# Editing an antibody against peptide deformylase

The target is peptide deformylase from Rhodopseudomonas palustris: MALREIIILPDKRLREISKPVTEVTTEIRKLADDMFESMYEAPGIGLAAIQIAEPVRLITMDIVRKEGDGKSDPRAFINPEIVGASSEMNVYEEGCLSIPEYYAEVERPKTVRIRYTDLDGNVKEEDADGLFATCIQHEIDHLNGVLFVDHLSKLKRAMVIRKFEKAAKRGIKYV

The starting antibody Fv has these heavy (H:) and light (L:) chains, each numbered sequentially: VH: EVQLVESGGGLVQPGGSLRLSCAASGYTNPYQPSHWVRQAPGKGLEWIGGIRFKSGRTIFSPKFKGRFTISADTSKNTAYLQMNSLRAEDTAVYYCARPGPYGELLYWGQGTLVTVSS VL: DIQMTQSPSSLSASVGDRVTITCRASSSVDIRNLHWYQQKPGKAPKLLIYSASNLESGVPSRFSGSRSGTDFTLTISSLQPEDFATYYCQQYRRLLTFGQGTKVEIK

Folding the sequences together gives this model.
């Protein structure tokens, strides 16, 4: 189990299409453990494997603060896909560990139905709403080489990408 | 509800050693760290370092790197702070704390006093 | 490493006063990773505000937080007797750093 470096813009690997996981192996479970540790260390509430340079369709998430019984809820999603989406939209201010210190409002379906495989190899379907819906859509985008800034105007997206290209050229580190 | 209880504080002479314990109950997320924070009398809060139970990986404030050791016993849900070669300036209340998802320290123990005096 | 500098180091105020405490970061800090604590003598710190502006459960609405640039501000809109305490900011970016604290005393 290892702490992994989170890649940031303008790293071109963020645009790769992640490959399906064909079997939930010990190696996949170890990768999930690495992703959980890296996600919490950053800190963040969601992470896609491509963000640690692993182009496989695996997501980790924990969106539960201590509300109610004080329980966190670390979850992993293998080969997740959206199989239904509401016509009703929601606007949420999103951020990304791979685009540090930048936040912007993004419009997405308010609810989605997802299908995925869990770490025990069981195929699940589930409805998502609220923060869960926003977060899972954000992370699935990563698996398809899509960043949340791609949902913004062309001008805003270009400005953000240019900012990070300039920073990388000068060796500026974030996170 | 998560509860943290520190123990092992007391009076120790300069050059001595002491091991503090932080026992946690009601909390089972092994990927979140357990942190140690100290406060000298009349002074501010000072982060020492932390440990993740699942990996055993530690991280330290640069000030404390090499001075103290942090370990854990996952079967007892307990973290430890080993302090060696103690000095008068190590006199403080020692807290353990555990974070939420943004690194906010949600849960704190009551603290245990360490006094280093001849 | 990010340093957090609080100002003022201490202040005296009367019940009902508006109190403002500033925490300045030495470099850019993600708004999500800046938190505020209250500590009373002989007690452990208690989380007040997480991610710069979000009130922790059970914290009175007279507390609020905001950011302007690298300055983070804790405001108590109408100081109450139970608010006499020391206040700390904290940031987290792999390493965890506290401000030096601000003691709020009764005038």
């Amino acid at each position: 189990m290892a702490l992994r470096e989170i890649i940031i813009l303008p790293d071109k690997r963020l645009r790769e299409i992640s490959k399906p996981v064909t079997e939930v192996t010990t190696e996949i479970r170890k990768l999930a453990d690495d992703m959980f540790e890296s996600m919490y260390e950053a800190p963040g509430i969601g992470l896609a494997a491509i963000q640690i340079a692993e182009p496989v369709r695996l997501i980790t998430m924990d969106i539960v603060r201590k509300e109610g019984d004080g329980k966190s809820d670390p979850r992993a999603f293998i080969n997740p896909e959206i199989v239904g989406a509401s016509s009703e939209m929601n606007v949420y201010e999103e951020g990304c560990l791979s685009i540090p210190e930048y936040y912007a409002e993004v419009e997405r379906p308010k609810t989605v139905r997802i299908r995925y495989t869990d770490l025990d190899g069981n195929v699940k379907e589930e409805d998502a709403d609220g923060l869960f819906a926003t977060c899972i859509q954000h992370e699935i985008d990563h698996l398809n080489g899509v960043l949340f800034v791609d949902h913004l105007s062309k001008l805003k997206r270009a400005m953000v990408i240019r900012k990070f290209e300039k920073a990388a050229k000068r060796g500026i580190k974030y996170v | 509800e998560v509860q943290l209880v520190e123990s092992g504080g007391g009076l120790v002479q300069p050059g001595g050693s002491l091991r503090l314990s932080c026992a946690a109950s009601g909390y089972t997320n092994p990927y979140q760290p357990s942190h140690w924070v100290r406060q000298a009398p009349g002074k501010g809060l000072e982060w020492i370092g932390g440990i993740r139970f699942k990996s055993g990986r530690t991280i330290f404030s640069p000030k404390f790197k090499g001075r103290f050791t942090i370990s854990a016993d996952t079967s007892k849900n307990t973290a430890y702070l080993q302090m060696n070669s103690l000095r008068a300036e190590d006199t403080a209340v020692y807290y353990c704390a555990r974070p939420g998802p943004y690194g906010e320290l949600l849960y704190w123990g009551q603290g245990t006093l360490v006094t280093v005096s001849s | 490493d990010i340093q957090m500098t609080q100002s003022p180091s201490s202040l005296s105020a009367s019940v009902g006063d508006r109190v403002t405490i500033t925490c300045r970061a030495s470099s850019s800090v993600d708004i999500r990773n800046l938190h505020w604590y209250q500590q009373k003598p002989g007690k452990a710190p208690k989380l007040l505000i997480y991610s710069a502006s979000n009130l922790e459960s059970g914290v009175p609405s007279r507390f609020s937080g905001s950011r302007s640039g690298t300055d983070f501000t804790l405001t108590i809109s109408s100081l109450q007797p139970e608010d006499f305490a020391t206040y700390y900011c904290q940031q987290y970016r792999r390493l965890l750093t506290f401000g030096q604290g601000t003691k709020v005393e009764i005038k």

Nothing here is measured in the lab; all structures and binding effects are computational predictions.

## 1. How does Y to I at position H:27 compare in predicted affinity?

It closely matches the parent sequence, meaning the best design so far, which stays in place. In CDR-H1, H:Y27 only grazes target S72 (target residues carry no prefix), while isoleucine rests against G70. One small contact seems about as useful as the other.

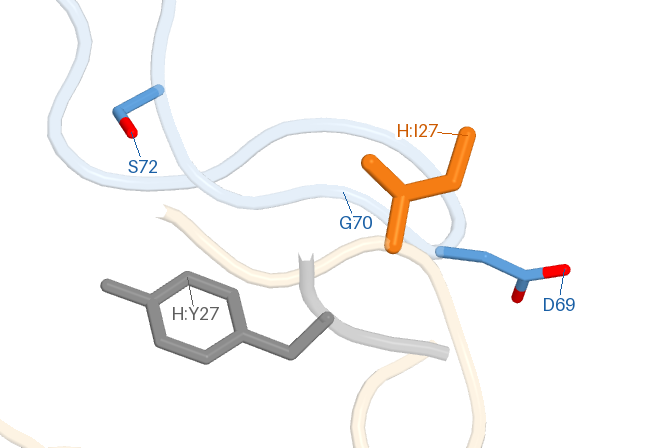
Y to I at H:27 near target D69, G70 and S72, with the old side chain gray, the new one orange and target residues blue. Here and below, any dashes link polar atoms that lie close in one sampled model; the text goes by what most predictions agree on, which may be fewer bonds.

## 2. Is predicted binding diminished by Y to I at position H:31 with S to Y at position H:55?

Yes, greatly, and neither edit is kept. H:Y31 lies against M1, D33, F36 and Y40 and hydrogen-bonds to D33, whereas isoleucine reaches only Y40 and P74. In CDR-H2, the new tyrosine touches M1 and E37 but lacks serine's hydrogen bond to E37. Either loss could matter.

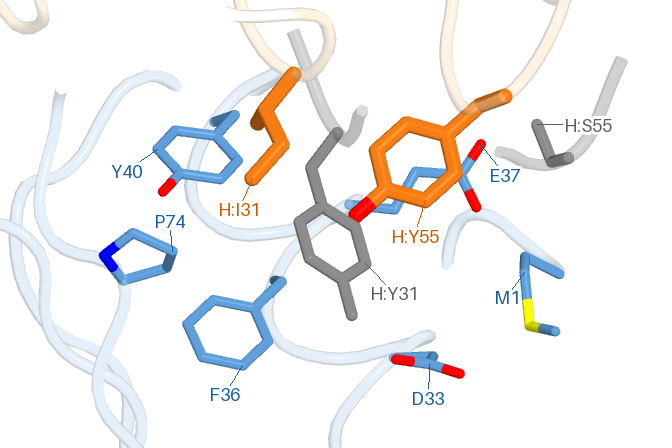
Y to I at H:31 and S to Y at H:55, with target M1, D33, F36, E37, Y40 and P74.

## 3. Should K to N at position H:54 with R to Y at position L:93 count as a predicted gain?

No, this mutant loses binding and is dropped. The shorter asparagine gives up most of lysine's contact with M1. In CDR-L3, tyrosine keeps arginine's contact with V175 and adds A42. Both edits remove positive charge near an acidic surface, which may explain the decline.

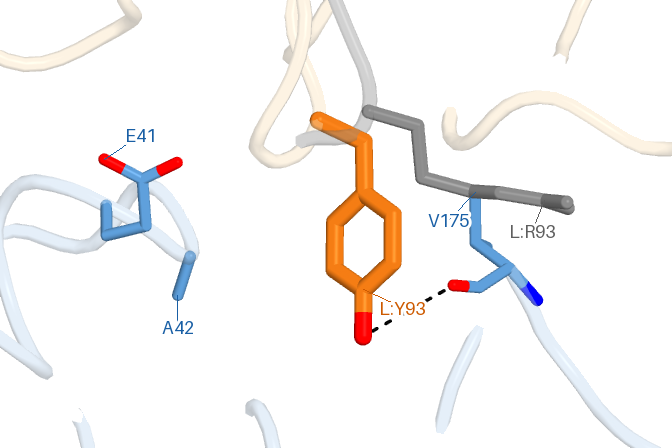
R to Y at L:93, with target E41, A42 and V175.

## 4. Would Y to W at position H:31 give a firmer modelled grip?

No, it holds about as firmly as before, so the parent sequence stands. Tryptophan loses M1 and the D33 hydrogen bond but covers F36, Y40 and P74. A broad aromatic face apparently suits this patch well enough to compensate.

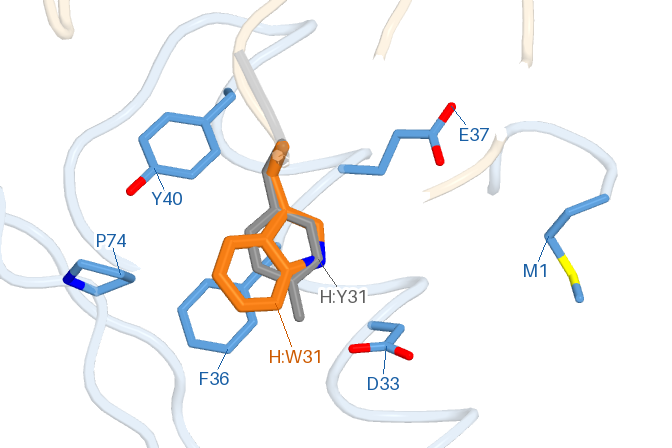
Y to W at H:31, with target M1, D33, F36, E37, Y40 and P74.

## 5. Is Y to I at position H:31 with Y to N at position H:102 predicted to bind better or worse?

Far worse, and the mutant is discarded. It removes both the ring against F36 and Y40 and the CDR-H3 ring against I45. The mutant has no reliable modelled placement on the target, so its new contacts cannot be read.

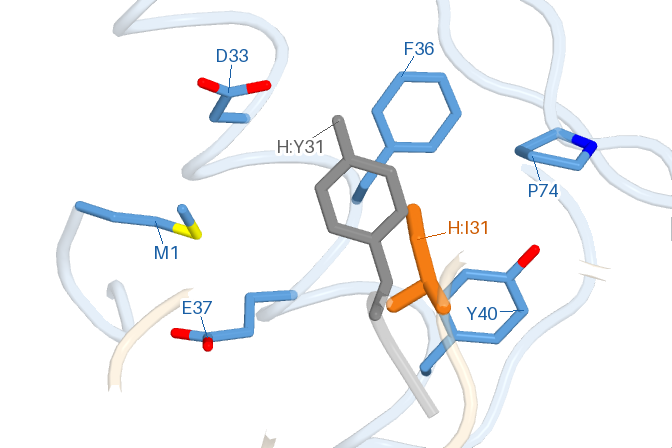
Y to I at H:31, laid onto the parent sequence's pose, with target M1, D33, F36, E37, Y40 and P74.

## 6. If only predicted improvements make the cut, does R to K at position H:57 qualify?

It doesn't; binding goes down. H:R57 forms a salt bridge with E37, hydrogen-bonds to the M1 backbone and leans on target L3. Lysine merely brushes E37. The charge is unchanged, so arginine's reach and multiple hydrogen-bond donors probably matter.

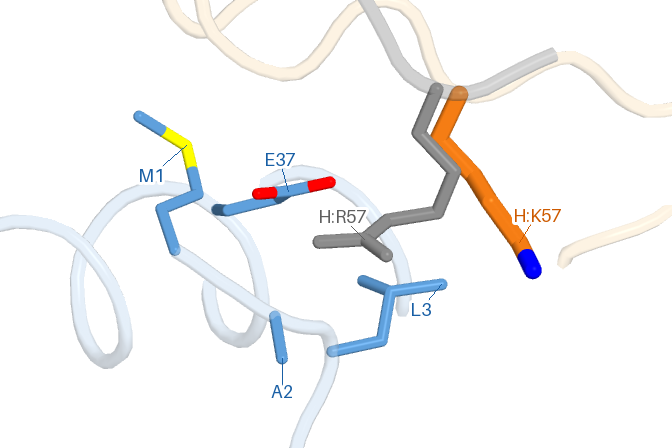
R to K at H:57, with target M1, A2, L3 and E37.

## 7. How does Y to H at position H:31 with R to G at position H:52 compare in predicted affinity?

It falls short of the parent sequence and is set aside. Histidine still meets D33, F36 and Y40, but without the hydrogen bond. Glycine gives up arginine's contact with E37 and salt bridge to E41, and neighboring H:R57 loses its bridge to E37. The blame cannot be divided.

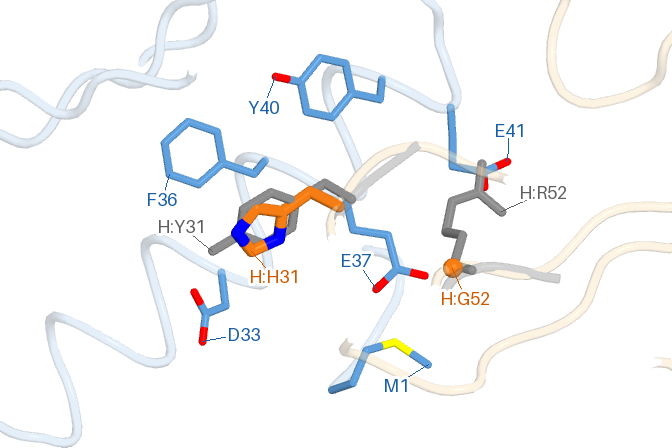
Y to H at H:31 and R to G at H:52, with target M1, D33, F36, E37, Y40 and E41.

## 8. Is predicted binding diminished by R to S at position H:52?

No, it is about the same, and the parent sequence stays. Serine hardly reaches E37 and forms no bridge to E41. That bridge looks dispensable, perhaps because H:R57 still serves the acidic patch.

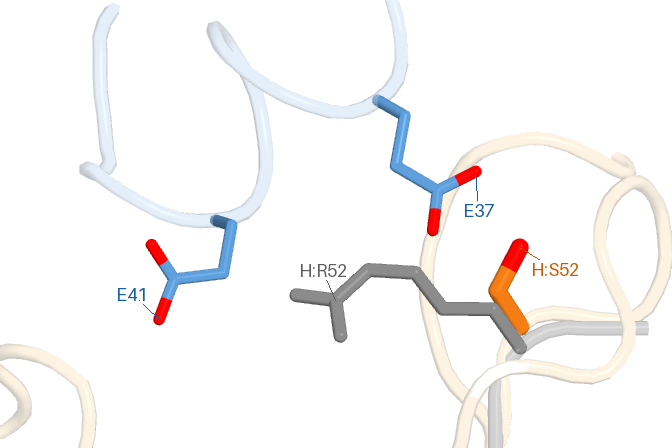
R to S at H:52, with target E37 and E41.

## 9. Should G to L at position H:100 with R to G at position L:94 count as a predicted gain?

Yes, it gains binding and becomes the parent sequence. Where glycine had no lasting contact, leucine lightly touches V64, R65 and G70. Meanwhile L:94 loses most of its contact with E41. Elsewhere, H:R57 gains a bridge to E41 and H:N29 meets P74, suggesting that the interface resettles.

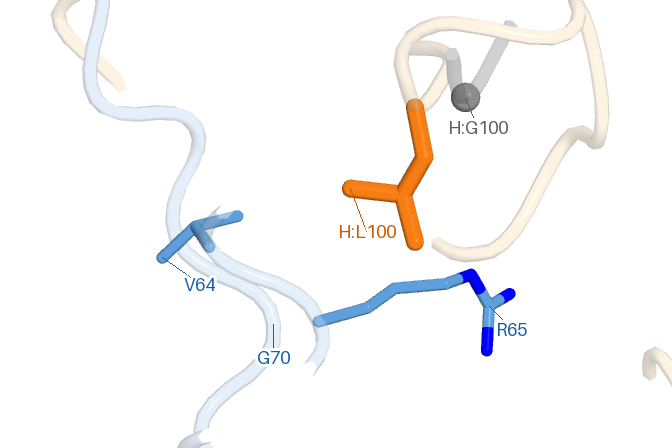
G to L at H:100, with target V64, R65 and G70.

## 10. Would L to G at position H:100 give a firmer modelled grip?

No, it holds less firmly, so leucine stays. This reversal keeps L:G94 and thus isolates leucine's contribution. Glycine again makes no stable contact, and H:P101 leaves I45 and D62 for R65. Leucine may help mainly by positioning CDR-H3.

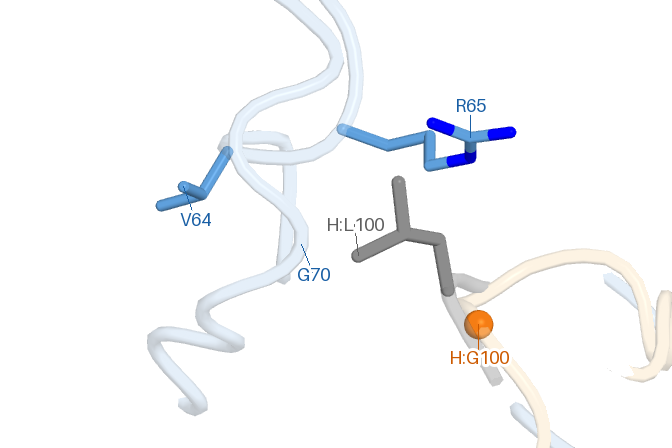
L to G at H:100, with target V64, R65 and G70.

## 11. Is Y to W at position H:31 with R to E at position H:52 predicted to bind better or worse?

Far worse, and both edits are dropped. Tryptophan retains the aromatic contacts and the D33 hydrogen bond. Glutamate replaces salt bridges to E37 and E41 with a negative charge beside E37, and H:S55 loses its hydrogen bond there. Since tryptophan alone is neutral in the earlier background, repulsion is the likelier cause.

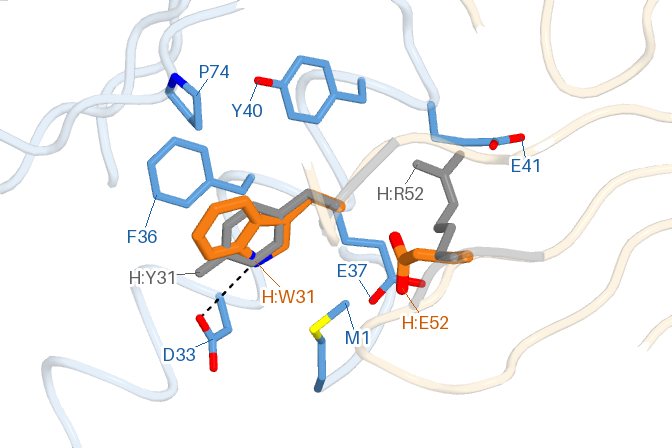
Y to W at H:31 and R to E at H:52, with target M1, D33, F36, E37, Y40, E41 and P74.

## 12. If only predicted improvements make the cut, does Y to H at position H:27 with R to K at position H:52 qualify?

It doesn't; binding goes down. Histidine trades tyrosine's packing on S72 for a backbone hydrogen bond and contact with K71, while lysine keeps both salt bridges. These contacts don't explain the drop, though H:R57 does lose its bridge to E41 and H:Y107 a hydrogen bond to K71.

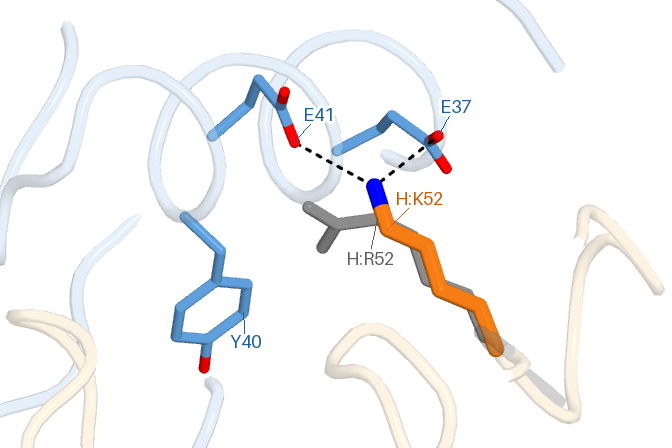
R to K at H:52, with target E37, Y40 and E41.

## 13. How does I to R at position L:31 compare in predicted affinity?

It outperforms the parent sequence and takes its place. Like isoleucine, this CDR-L1 arginine lies against Y103, but it also forms a salt bridge with E93. A long side chain with a charged tip seems to satisfy both neighbors. L:R32 also gains a hydrogen bond to Y103.

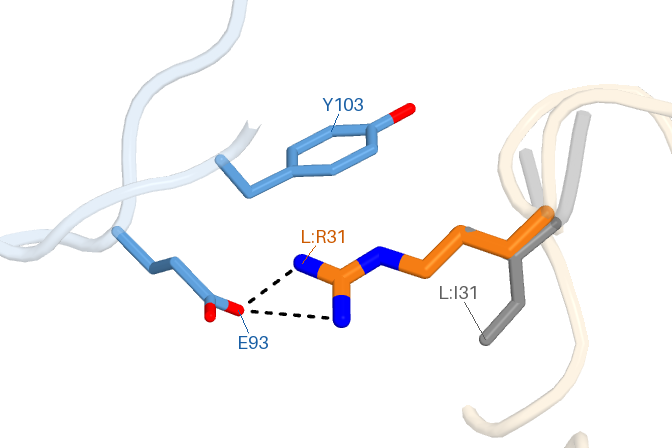
I to R at L:31, with target E93 and Y103.

## 14. Is predicted binding diminished by Y to T at position H:102 with R to G at position L:93?

Yes, and neither edit is kept. H:Y102 spreads across P43, G44 and I45, a stretch that threonine only skims. Glycine at L:93 nearly lets go of V175. Both edits shrink the contact surface, so either could be responsible.

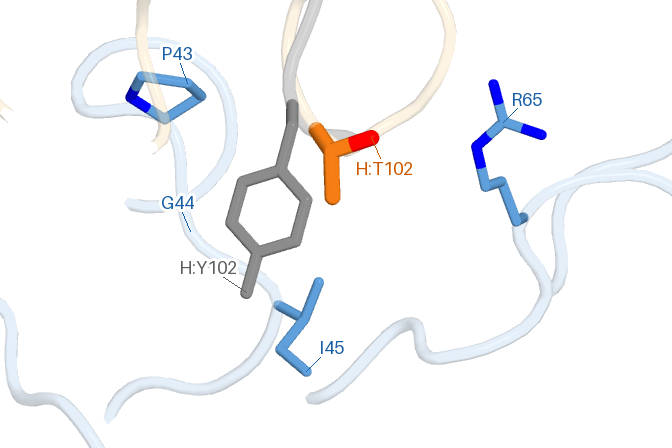
Y to T at H:102, with target P43, G44, I45 and R65.

## 15. Should Y to G at position H:102 with Y to V at position H:107 count as a predicted gain?

No, it loses binding and is dropped. Glycine retains only a faint touch on P43. Valine has no hydroxyl to repeat H:Y107's hydrogen bond to the G70 backbone, and little packing remains there. Again, two losses come together.

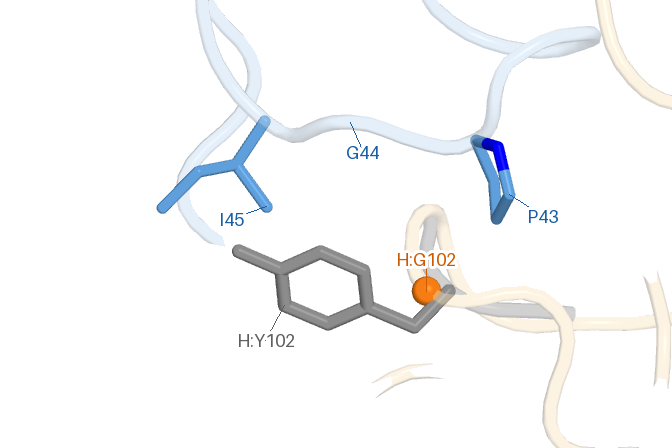
Y to G at H:102, with target P43, G44 and I45.

## 16. Would R to K at position L:32 with R to K at position L:93 give a firmer modelled grip?

Yes, it holds more firmly, and both edits are kept. L:K32 leaves arginine's partner, Y103, to hydrogen-bond with the P43 backbone. L:K93 keeps the V175 contact and adds a backbone hydrogen bond. Lysine's compact tip may fit these backbone oxygens better, though neither edit is tested alone and H:K54 also gains a bridge to D33.

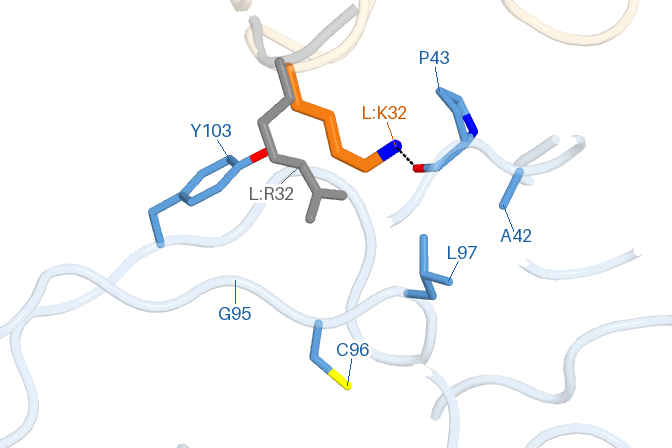
R to K at L:32, with target A42, P43, G95, C96, L97 and Y103.

## What the target wants

Mutant 16 is the best overall, with a confidently modelled interface and far better predicted binding than the start. It carries H:L100, L:R31, L:K32, L:K93 and L:G94: VH: EVQLVESGGGLVQPGGSLRLSCAASGYTNPYQPSHWVRQAPGKGLEWIGGIRFKSGRTIFSPKFKGRFTISADTSKNTAYLQMNSLRAEDTAVYYCARPLPYGELLYWGQGTLVTVSS VL: DIQMTQSPSSLSASVGDRVTITCRASSSVDRKNLHWYQQKPGKAPKLLIYSASNLESGVPSRFSGSRSGTDFTLTISSLQPEDFATYYCQQYKGLLTFGQGTKVEIK

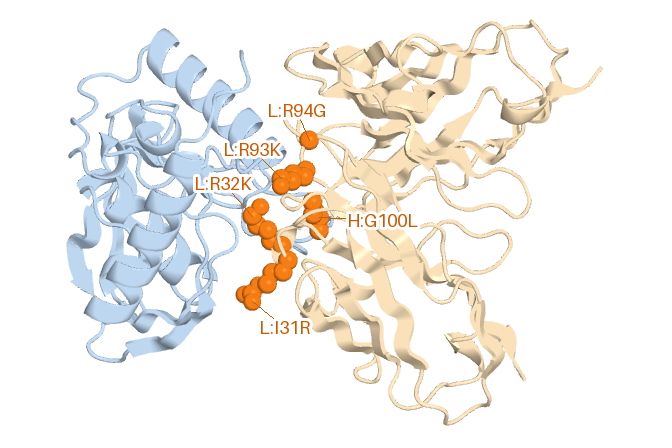
The final complex, with the target pale blue, the binder pale orange and side chains that differ from the start as orange spheres.

The predictions favor a large aromatic at H:31 against F36 and Y40, arginine at H:57 facing E37 and E41, leucine over glycine at H:100, and arginine at L:31 to reach E93 while resting on Y103. They also favor the lysine pair at L:32 and L:93, bonding to target backbone. Tyrosine at H:102, covering P43 to I45, looks worth keeping, although every replacement comes with a second edit.

There is some room for change, with isoleucine tolerated at H:27 and serine at H:52. The predictions argue against negative charge beside E37, lysine at H:57, and small side chains in place of the central aromatic rings.